Student: The residue that catches my eye on this target, a carrier domain-containing protein from Micromonosporaceae, is the second serine of its GGSS stretch, because in carrier domains that serine typically holds the phosphopantetheine arm. Here is the target sequence: MRRTRAGTVTAAQVSPPDVAAVVRAAWQEVFDTPHLADDADFFALGGSSLHAVRIIARVGEDLDLDVSVRAILETRTIRAMVSWVRAALADAGDGDRCDS
And here is the starting minibinder, 94 residues long: SSEERKIKEEIEKALEKLDEEERKEQAKAKSAEEAFEIFAKYAKKEFEEIRKILGGGKVSPEEAEKKLEEIAKKEGKEAVAFALLNYEMAIIFQ

A model of the two together, with the target as the first chain:
Amino acid sequence: MRRTRAGTVTAAQVSPPDVAAVVRAAWQEVFDTPHLADDADFFALGGSSLHAVRIIARVGEDLDLDVSVRAILETRTIRAMVSWVRAALADAGDGDRCDS
Amino acid sequence: SSEERKIKEEIEKALEKLDEEERKEQAKAKSAEEAFEIFAKYAKKEFEEIRKILGGGKVSPEEAEKKLEEIAKKEGKEAVAFALLNYEMAIIFQ
Repeated sequence: MRRTRAGTVTAAQVSPPDVAAVVRAAWQEVFDTPHLADDADFFALGGSSLHAVRIIARVGEDLDLDVSVRAILETRTIRAMVSWVRAALADAGDGDRCDS
Repeated sequence: SSEERKIKEEIEKALEKLDEEERKEQAKAKSAEEAFEIFAKYAKKEFEEIRKILGGGKVSPEEAEKKLEEIAKKEGKEAVAFALLNYEMAIIFQ
């Protein structure tokens, strides 16, 4: 019987996809546009509280991460939000380790 | 159920109306600070509208969150966004 124990044992736990792709897709869907620059400002795009919540809900669900509304308000752009999310994922995966 | 779907749709309709008002004010904002103040004002209005729909405005933030989570389990991603909205507003703007 053939069991795949070599090198692929982590396949049951999905590695985080490209965080940038996840964040960008969430912004694109919520703003209903396929064209967003990474540095486009949330409010310049016409962003509202409802847009913000929909974006964080999608990102949080896709990455299994608690994303605060503050994350988008403080970062305002896809690029900055990607950095924020990457840092948050690193902290979630390292609960015992101090990040200084 | 059809009751949870109706509640979800009522919330969506009310929030879309407030969103239209917010976007008009945001178009006039000239700074990040002003934009955030407008955001906070409308987030509070949205929070109160959700609580009104869920229980006549007397539902605590915690009770509203629980009800929204139940709807999210049955009706999908959009209701998850509403659960997060209610929870975050209770923390940020209480």

Tutor: That serine is the target's S49. It sits where a glycine-rich loop (G46 to S48) runs into a helix carrying L50, V53 and R54. The target's F42 and F43 lie on one side, and V69 and R70 on another. The binder faces this surface with its helices 1, 2 and 4. Every structure and every outcome we discuss is computed; nothing here has been measured at the bench.

Student: Let me start with the mutant that has two changes, F39A in helix 2 and E88D in helix 4. How does it fare?

Tutor: The modelled interface deteriorates greatly, so the parent sequence stays as it is. In the parent, the binder's F39 lies against the target's F43, S48, S49, A52 and L73, while E88 hydrogen-bonds to S68 and touches V69. With both changes, the model finds no dependable placement. Alanine probably leaves too little side chain to fill the space of a phenyl ring, but E88D changes too, so the blame can't be assigned yet.

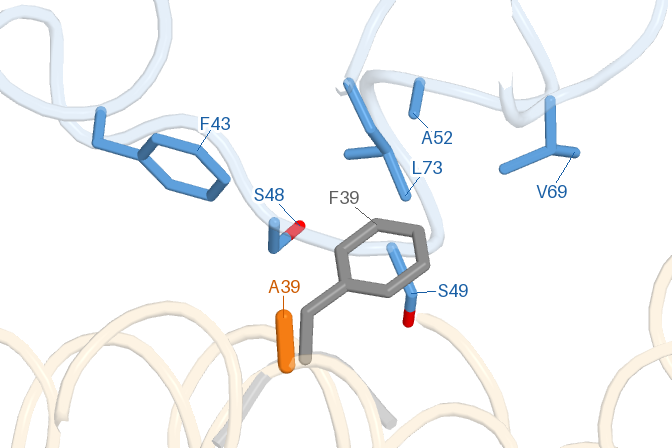
F39A laid onto the earlier design's pose, with the old side chain in gray, the new one in orange and target residues F43, S48, S49, A52, V69 and L73 in blue. In every panel, a dashed line is a polar contact in that particular model; the discussion ignores those that don't recur across predictions.

Student: Next is A35K, also in helix 2. What does a long, charged side chain do there?

Tutor: Predicted affinity stays about the same, and the parent sequence is kept. The binder's A35 touches the target's F43. K35 still does, and it also reaches A44, where its side chain hydrogen-bonds to the backbone. The extra contact brings no predicted gain, perhaps because a flexible, charged chain gives up about as much as it earns.

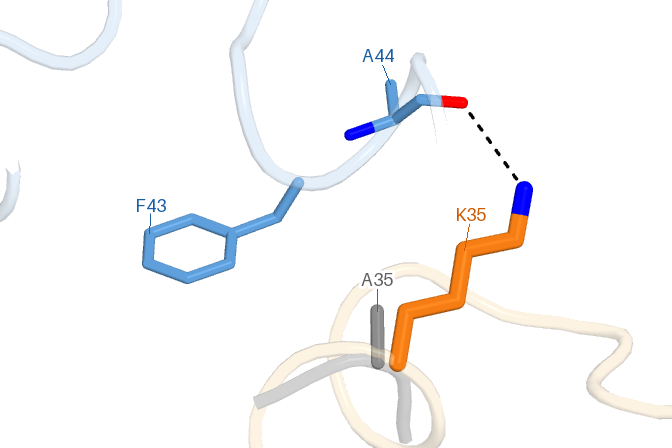
A35K with the old binder laid onto the new pose, beside target residues F43 and A44.

Student: Then A81V in helix 4, a small residue made slightly bulkier?

Tutor: It is disfavored by the calculation, so A81 stays. The parent's A81 only grazes the target's V53. V81 has no lasting contact, the binder shifts, and two contacts elsewhere disappear: the E88 hydrogen bond to S68 and I92's contact with R70. The likely reason is size: valine may need room that alanine doesn't.

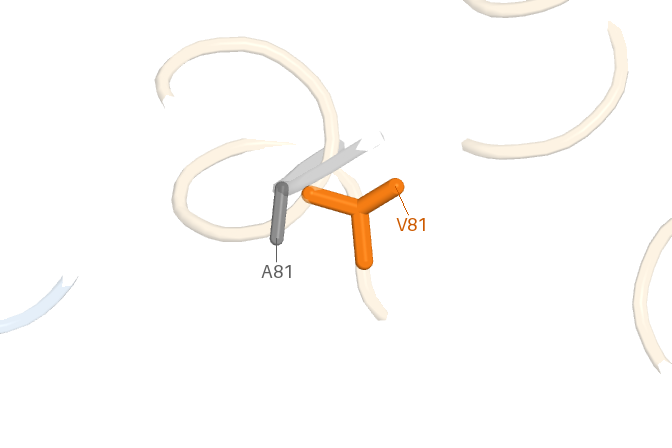
A81V with the old binder laid onto the new pose; no target residue is close enough to be drawn.

Student: What about the mutant with E22D in helix 1 and E78Q in helix 4?

Tutor: By the score it is neither superior nor inferior, and the parent sequence carries on. The binder's E22 touches S48 and hydrogen-bonds to S49, both to its side chain and to its backbone. D22 keeps the contact with S48 and the bond to the S49 backbone, but loses the bond to the S49 side chain. Position 78 has no steady target contact before or after. Aspartate keeps the negative charge, which may be why so little changes.

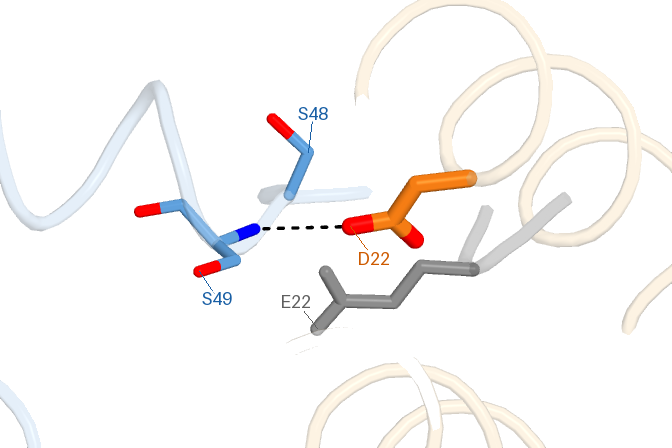
E22D beside target residues S48 and S49.

Student: And I92Q, near the end of helix 4?

Tutor: This one is expected to reduce affinity, so I92 remains. The binder's I92 rests against the target's R70, while the Q92 mutant has no placement the model trusts. Swapping a greasy side chain for a polar one may weaken this edge of the interface.

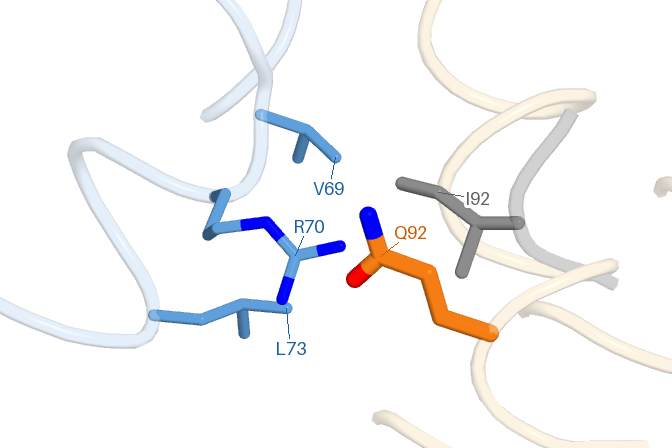
I92Q beside target residues V69, R70 and L73.

Student: Now the reverse kind of swap, polar to greasy: Q26L in helix 1.

Tutor: The modelled interface improves, and Q26L joins the parent sequence. The old Q26 has only a marginal contact with the target's G47, whereas L26 sits against S48. Leucine probably gains by burying a greasy surface that glutamine lacks. From here on, every mutant is compared with a parent that carries L26.

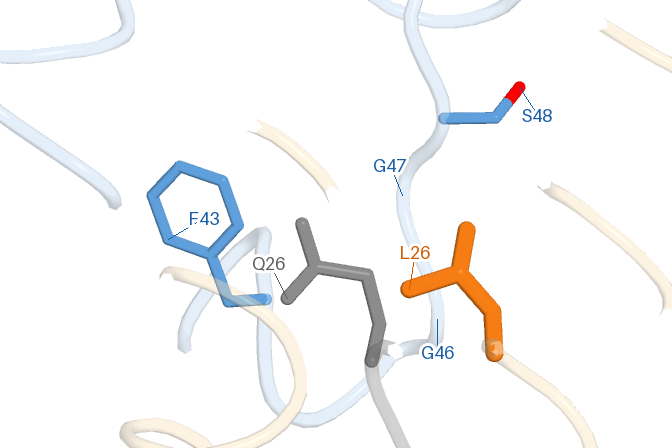
Q26L beside target residues F43, G46, G47 and S48.

Student: With L26 in place, what does D19L in helix 1 do?

Tutor: Predicted affinity is essentially unchanged, and D19 is retained. The binder's D19 hydrogen-bonds to the target's S48 and touches L50. L19 gives up the hydrogen bond but keeps the contact with L50. A greasy side chain suits a leucine neighbor, which may offset the lost bond.

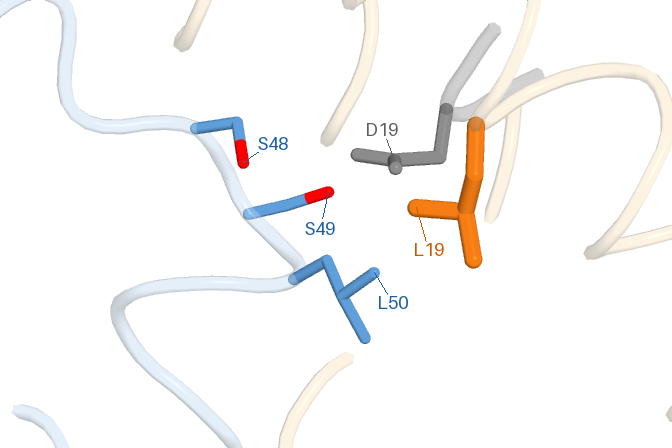
D19L beside target residues S48, S49 and L50.

Student: Another pair: F39Q in helix 2 with A81I in helix 4?

Tutor: It is strongly disfavored by the calculation, and the parent sequence stands. F39 now touches the target's F42 as well as F43, S48, S49, A52 and L73; A81 has slight contact with V53 and A57. The double mutant has no reliable pose. Glutamine is polar where the neighbors are mostly greasy, and isoleucine is bulkier than alanine, so either change could contribute.

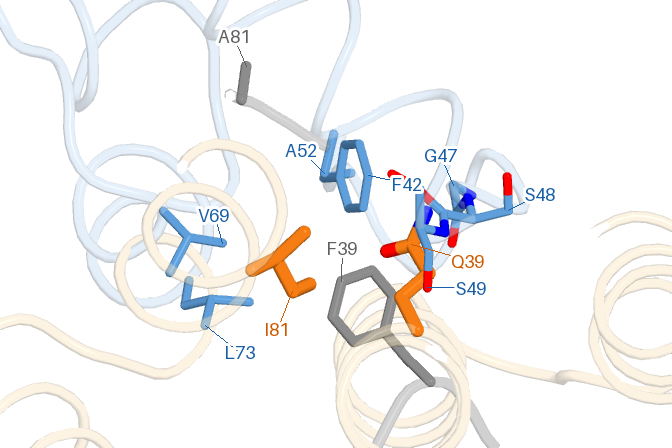
F39Q and A81I laid onto the earlier design's pose, near target residues F42, G47, S48, S49, A52, V69 and L73.

Student: Back to position 35, this time with A35L.

Tutor: It is inferior by the score, so alanine stays. Both A35 and L35 touch the target's F43, so the listed contacts don't explain the drop. Leucine's extra bulk may fit poorly, though K35 is also large and comes out even, so size alone can't be the whole story.

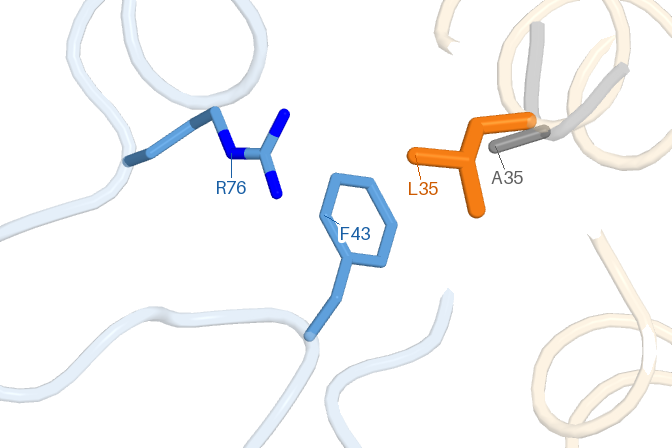
A35L with the old binder laid onto the new pose, beside target residues F43 and R76.

Student: Does I92Q behave differently when it comes with N86T, also in helix 4?

Tutor: This mutant comes out level with the parent sequence, which is kept. Q92 still lies against the target's R70, as I92 does. N86 grazes S49, and T86 grazes V53 instead. Elsewhere M89 gains contact with S49, while L85 loses contact with V69. I92Q alone does worse in the earlier parent, but here both the partner change and the L26 background differ, so we can't say which one matters.

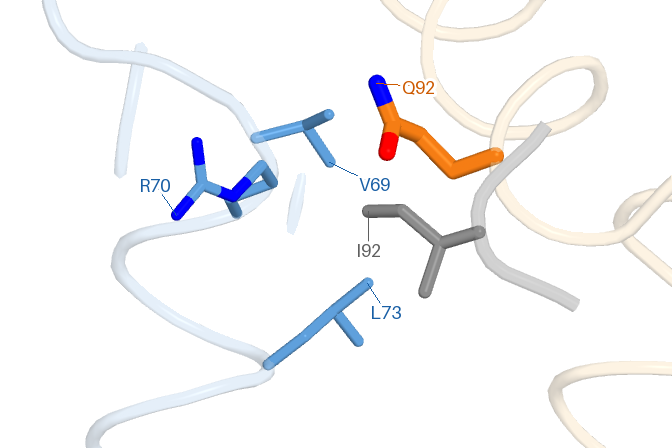
I92Q beside target residues V69, R70 and L73.

Student: What if E22D in helix 1 is paired with F39H in helix 2?

Tutor: The modelled interface deteriorates sharply, and neither change is carried forward. The parent's E22 contacts S48 and S49, and F39 fills its place among F42, F43, S48, S49, A52 and L73. The mutant has no trustworthy pose. E22D comes out even when paired with E78Q, so F39H is the likelier culprit, though not a proven one. Histidine is aromatic, but more polar than phenylalanine.

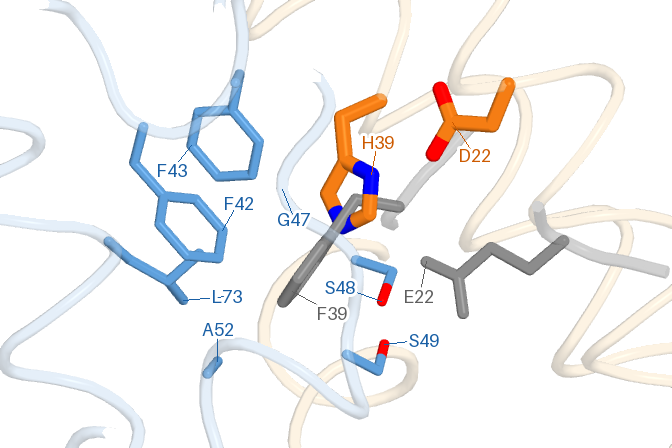
F39H and E22D beside target residues F42, F43, G47, S48, S49, A52 and L73.

Student: Then R23L, one position along helix 1 from E22?

Tutor: A large loss of affinity is expected, and R23 stays. That is surprising, because R23 makes only light contact with the target's S48 and H51. The L23 mutant has no convincing placement, and the contacts don't tell us why.

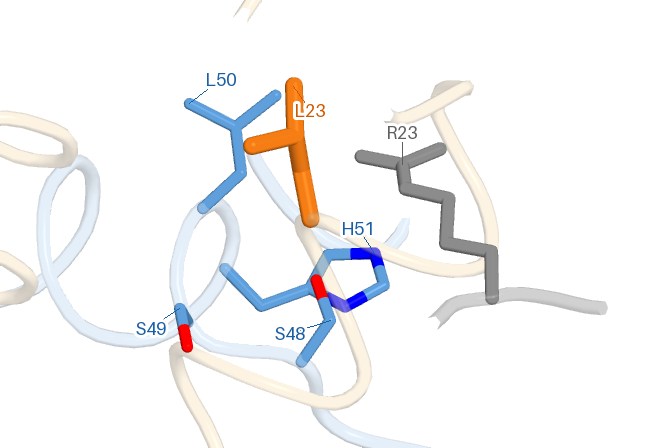
R23L laid onto the earlier design's pose, beside target residues S48, S49, L50 and H51.

Student: At position 22, what does a reversed charge do, as in E22R?

Tutor: Predicted affinity decreases by a wide margin, so glutamate is kept. E22 bonds to both the side chain and the backbone of the target's S49, and it touches S48. With R22, no dependable pose remains. The positive charge, the larger side chain, or both may be unsuitable here.

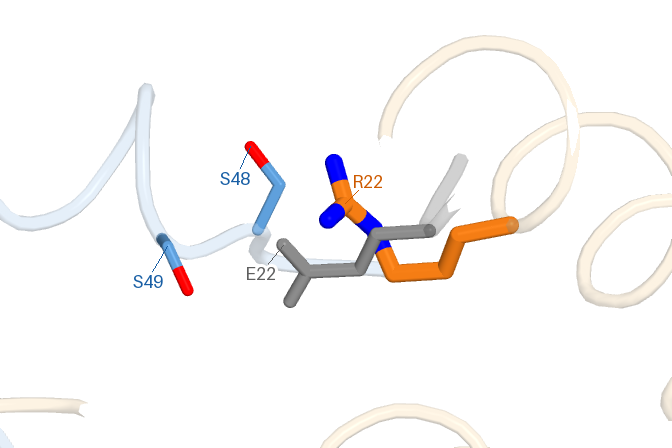
E22R beside target residues S48 and S49.

Student: And E22K, with the same charge reversal but a different shape?

Tutor: It too is far inferior by the score, and the parent sequence doesn't change. The same contacts with S48 and S49 are at stake, and again the model finds no firm pose. Two different positive side chains fail in the prediction while D22 is tolerated alongside E78Q, which suggests that a negative charge matters here.

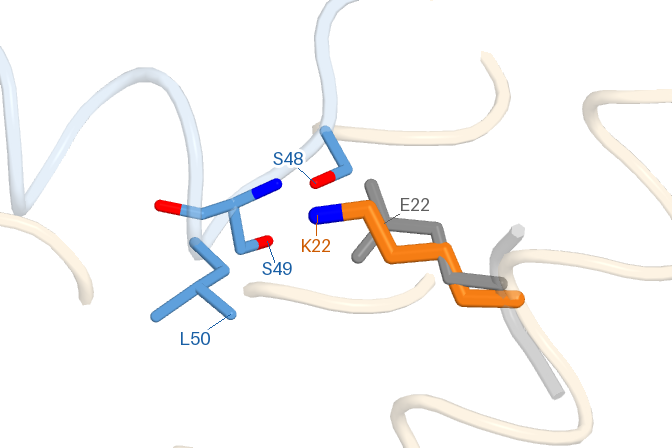
E22K laid onto the earlier design's pose, beside target residues S48, S49 and L50.

Student: Let's return to position 23 with R23M.

Tutor: The calculation sees no real difference, and R23 remains. M23 settles against the target's H51, which R23 only brushes. Methionine and leucine both remove the positive charge, yet only leucine is costly, so loss of charge can't explain the R23L result.

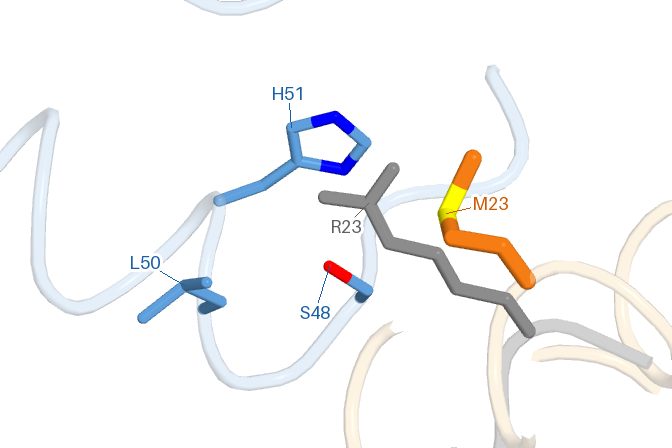
R23M beside target residues S48, L50 and H51.

Student: What happens with F39I, which keeps position 39 greasy but drops the ring?

Tutor: It is heavily disfavored by the calculation, so phenylalanine stays. F39 touches F42, F43, S48, S49, A52 and L73, and the I39 mutant has no pose worth trusting. This is the only change made, so the loss belongs to position 39. Being greasy is evidently not enough in the model; the larger, flat aromatic ring seems to matter.

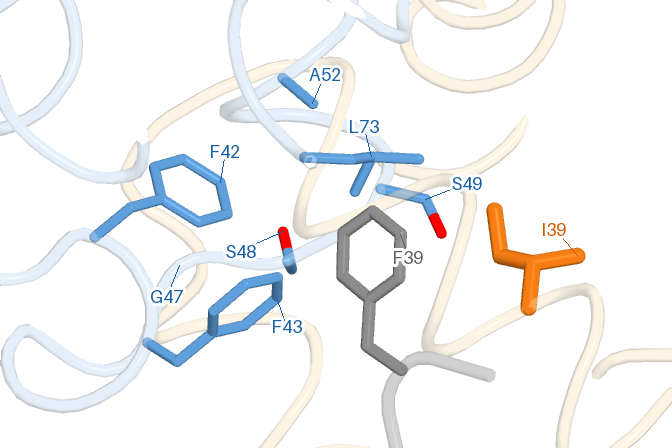
F39I laid onto the earlier design's pose, near target residues F42, F43, G47, S48, S49, A52 and L73.

Student: Would two tryptophans, A35W in helix 2 and L85W in helix 4, change the picture?

Tutor: The modelled interface becomes far worse, and neither tryptophan is kept. W35 gains contacts, reaching F42, F43, G47 and L73. W85 touches S49 and V53, but loses L85's contacts with I56 and V69. The binder shifts: R23 gains H51, while F36 loses F43, F39 loses F42 and M89 loses V69. Two such bulky side chains probably push established contacts aside, though we can't tell which does more harm.

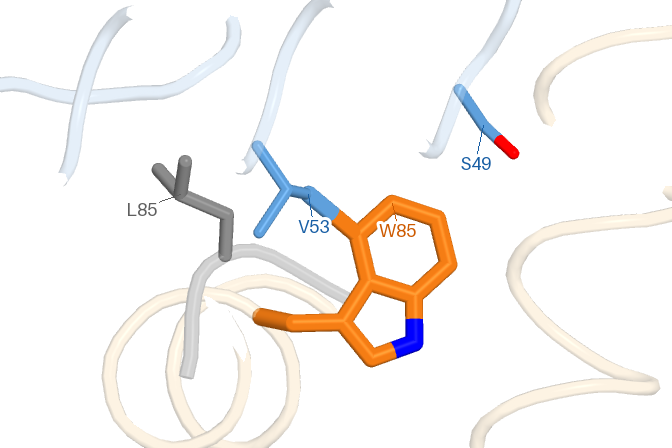
L85W with the old binder laid onto the new pose, beside target residues S49 and V53.

Student: Next is F82P in helix 4. Proline usually disturbs helices, so what does it do here?

Tutor: Predicted affinity increases by a large margin, and F82P joins L26 in the parent sequence. F82 touches the target's L50 and V53, while P82 keeps only V53. Elsewhere, the binder's E16 forms a salt bridge with the target's R54, a sensible pairing of opposite charges. That may help, but the listed contacts don't account for so large a gain.

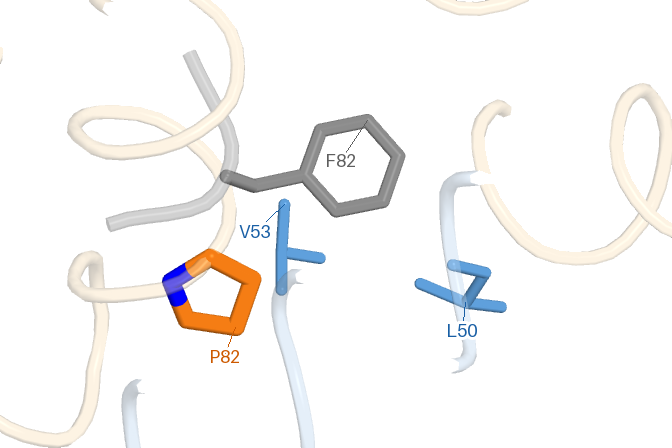
F82P beside target residues L50 and V53.

Student: One more pair: A32Y in helix 2 with M89L in helix 4?

Tutor: The mutant is superior by the score, and both changes enter the parent sequence. Y32 touches the target's F43, as A32 does, and L89 keeps M89's contacts with V53 and V69. P82 gains A57, while A35 loses F43 and F93 loses L73. An aromatic tyrosine is a natural neighbor for F43, but the changes come together, so neither earns the credit alone.

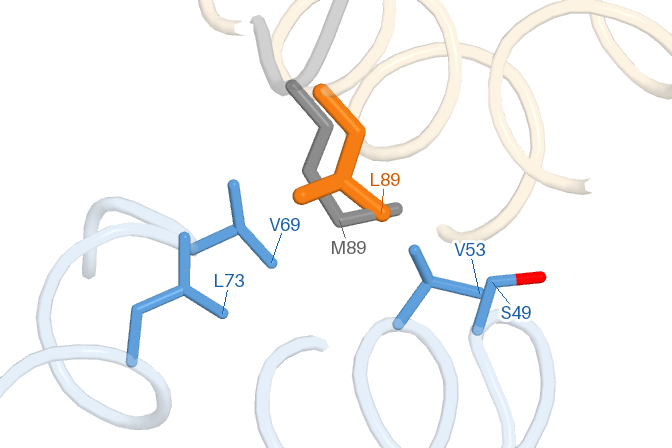
M89L beside target residues S49, V53, V69 and L73.

Student: So which sequence stands at the end?

Tutor: The last parent is the overall best, predicted to be far better than the start. It carries Q26L, A32Y, F82P and M89L: SSEERKIKEEIEKALEKLDEEERKELAKAKSYEEAFEIFAKYAKKEFEEIRKILGGGKVSPEEAEKKLEEIAKKEGKEAVAPALLNYELAIIFQ

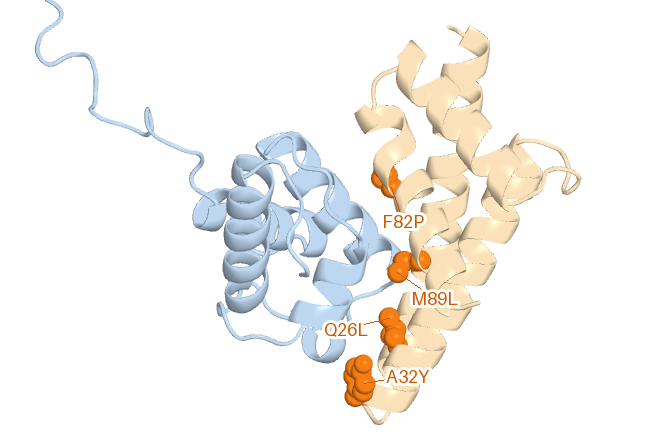
The whole final complex, with the target in pale blue, the binder in pale orange and the side chains that differ from the start as orange spheres.

Student: What does this target want from a binder, then?

Tutor: The predictions favor a phenylalanine at binder position 39, among the target's F42, F43, S48, S49, A52 and L73. Isoleucine alone fails there, and alanine, glutamine and histidine fail in company with other changes.

Next to S48 and S49, they favor a negative side chain at position 22: glutamate is best supported, aspartate looks tolerable, and lysine and arginine are to be avoided. Leucine at 26 helps beside S48. Position 19 accepts aspartate or leucine. At 23, arginine or methionine is fine, but leucine is not, for reasons the contacts don't show.

Student: And helix 4, along with the spots near F43?

Tutor: On helix 4, keep position 81 small: valine does worse alone, and isoleucine does so alongside F39Q. Proline at 82 is strongly favored in this design, but that is no general license to put proline in helices. Greasy side chains at 85 and 89 suit V53 and V69, though leucine's advantage over methionine at 89 isn't isolated. E88 bonds to S68 and to the V69 backbone in the final model, but its own value is never tested separately. Isoleucine at 92 is the safer choice beside R70, since glutamine gives mixed results.

Near F43, tyrosine at 32 is promising but unproven by itself. At 35, alanine or lysine is preferable to leucine, and tryptophan is risky, having been tried only with L85W. One weak spot remains: the binder's E78 sits close to the target's E61, and like charges repel. E78Q makes no difference alongside E22D in the starting design, so its effect in the final one is an open question.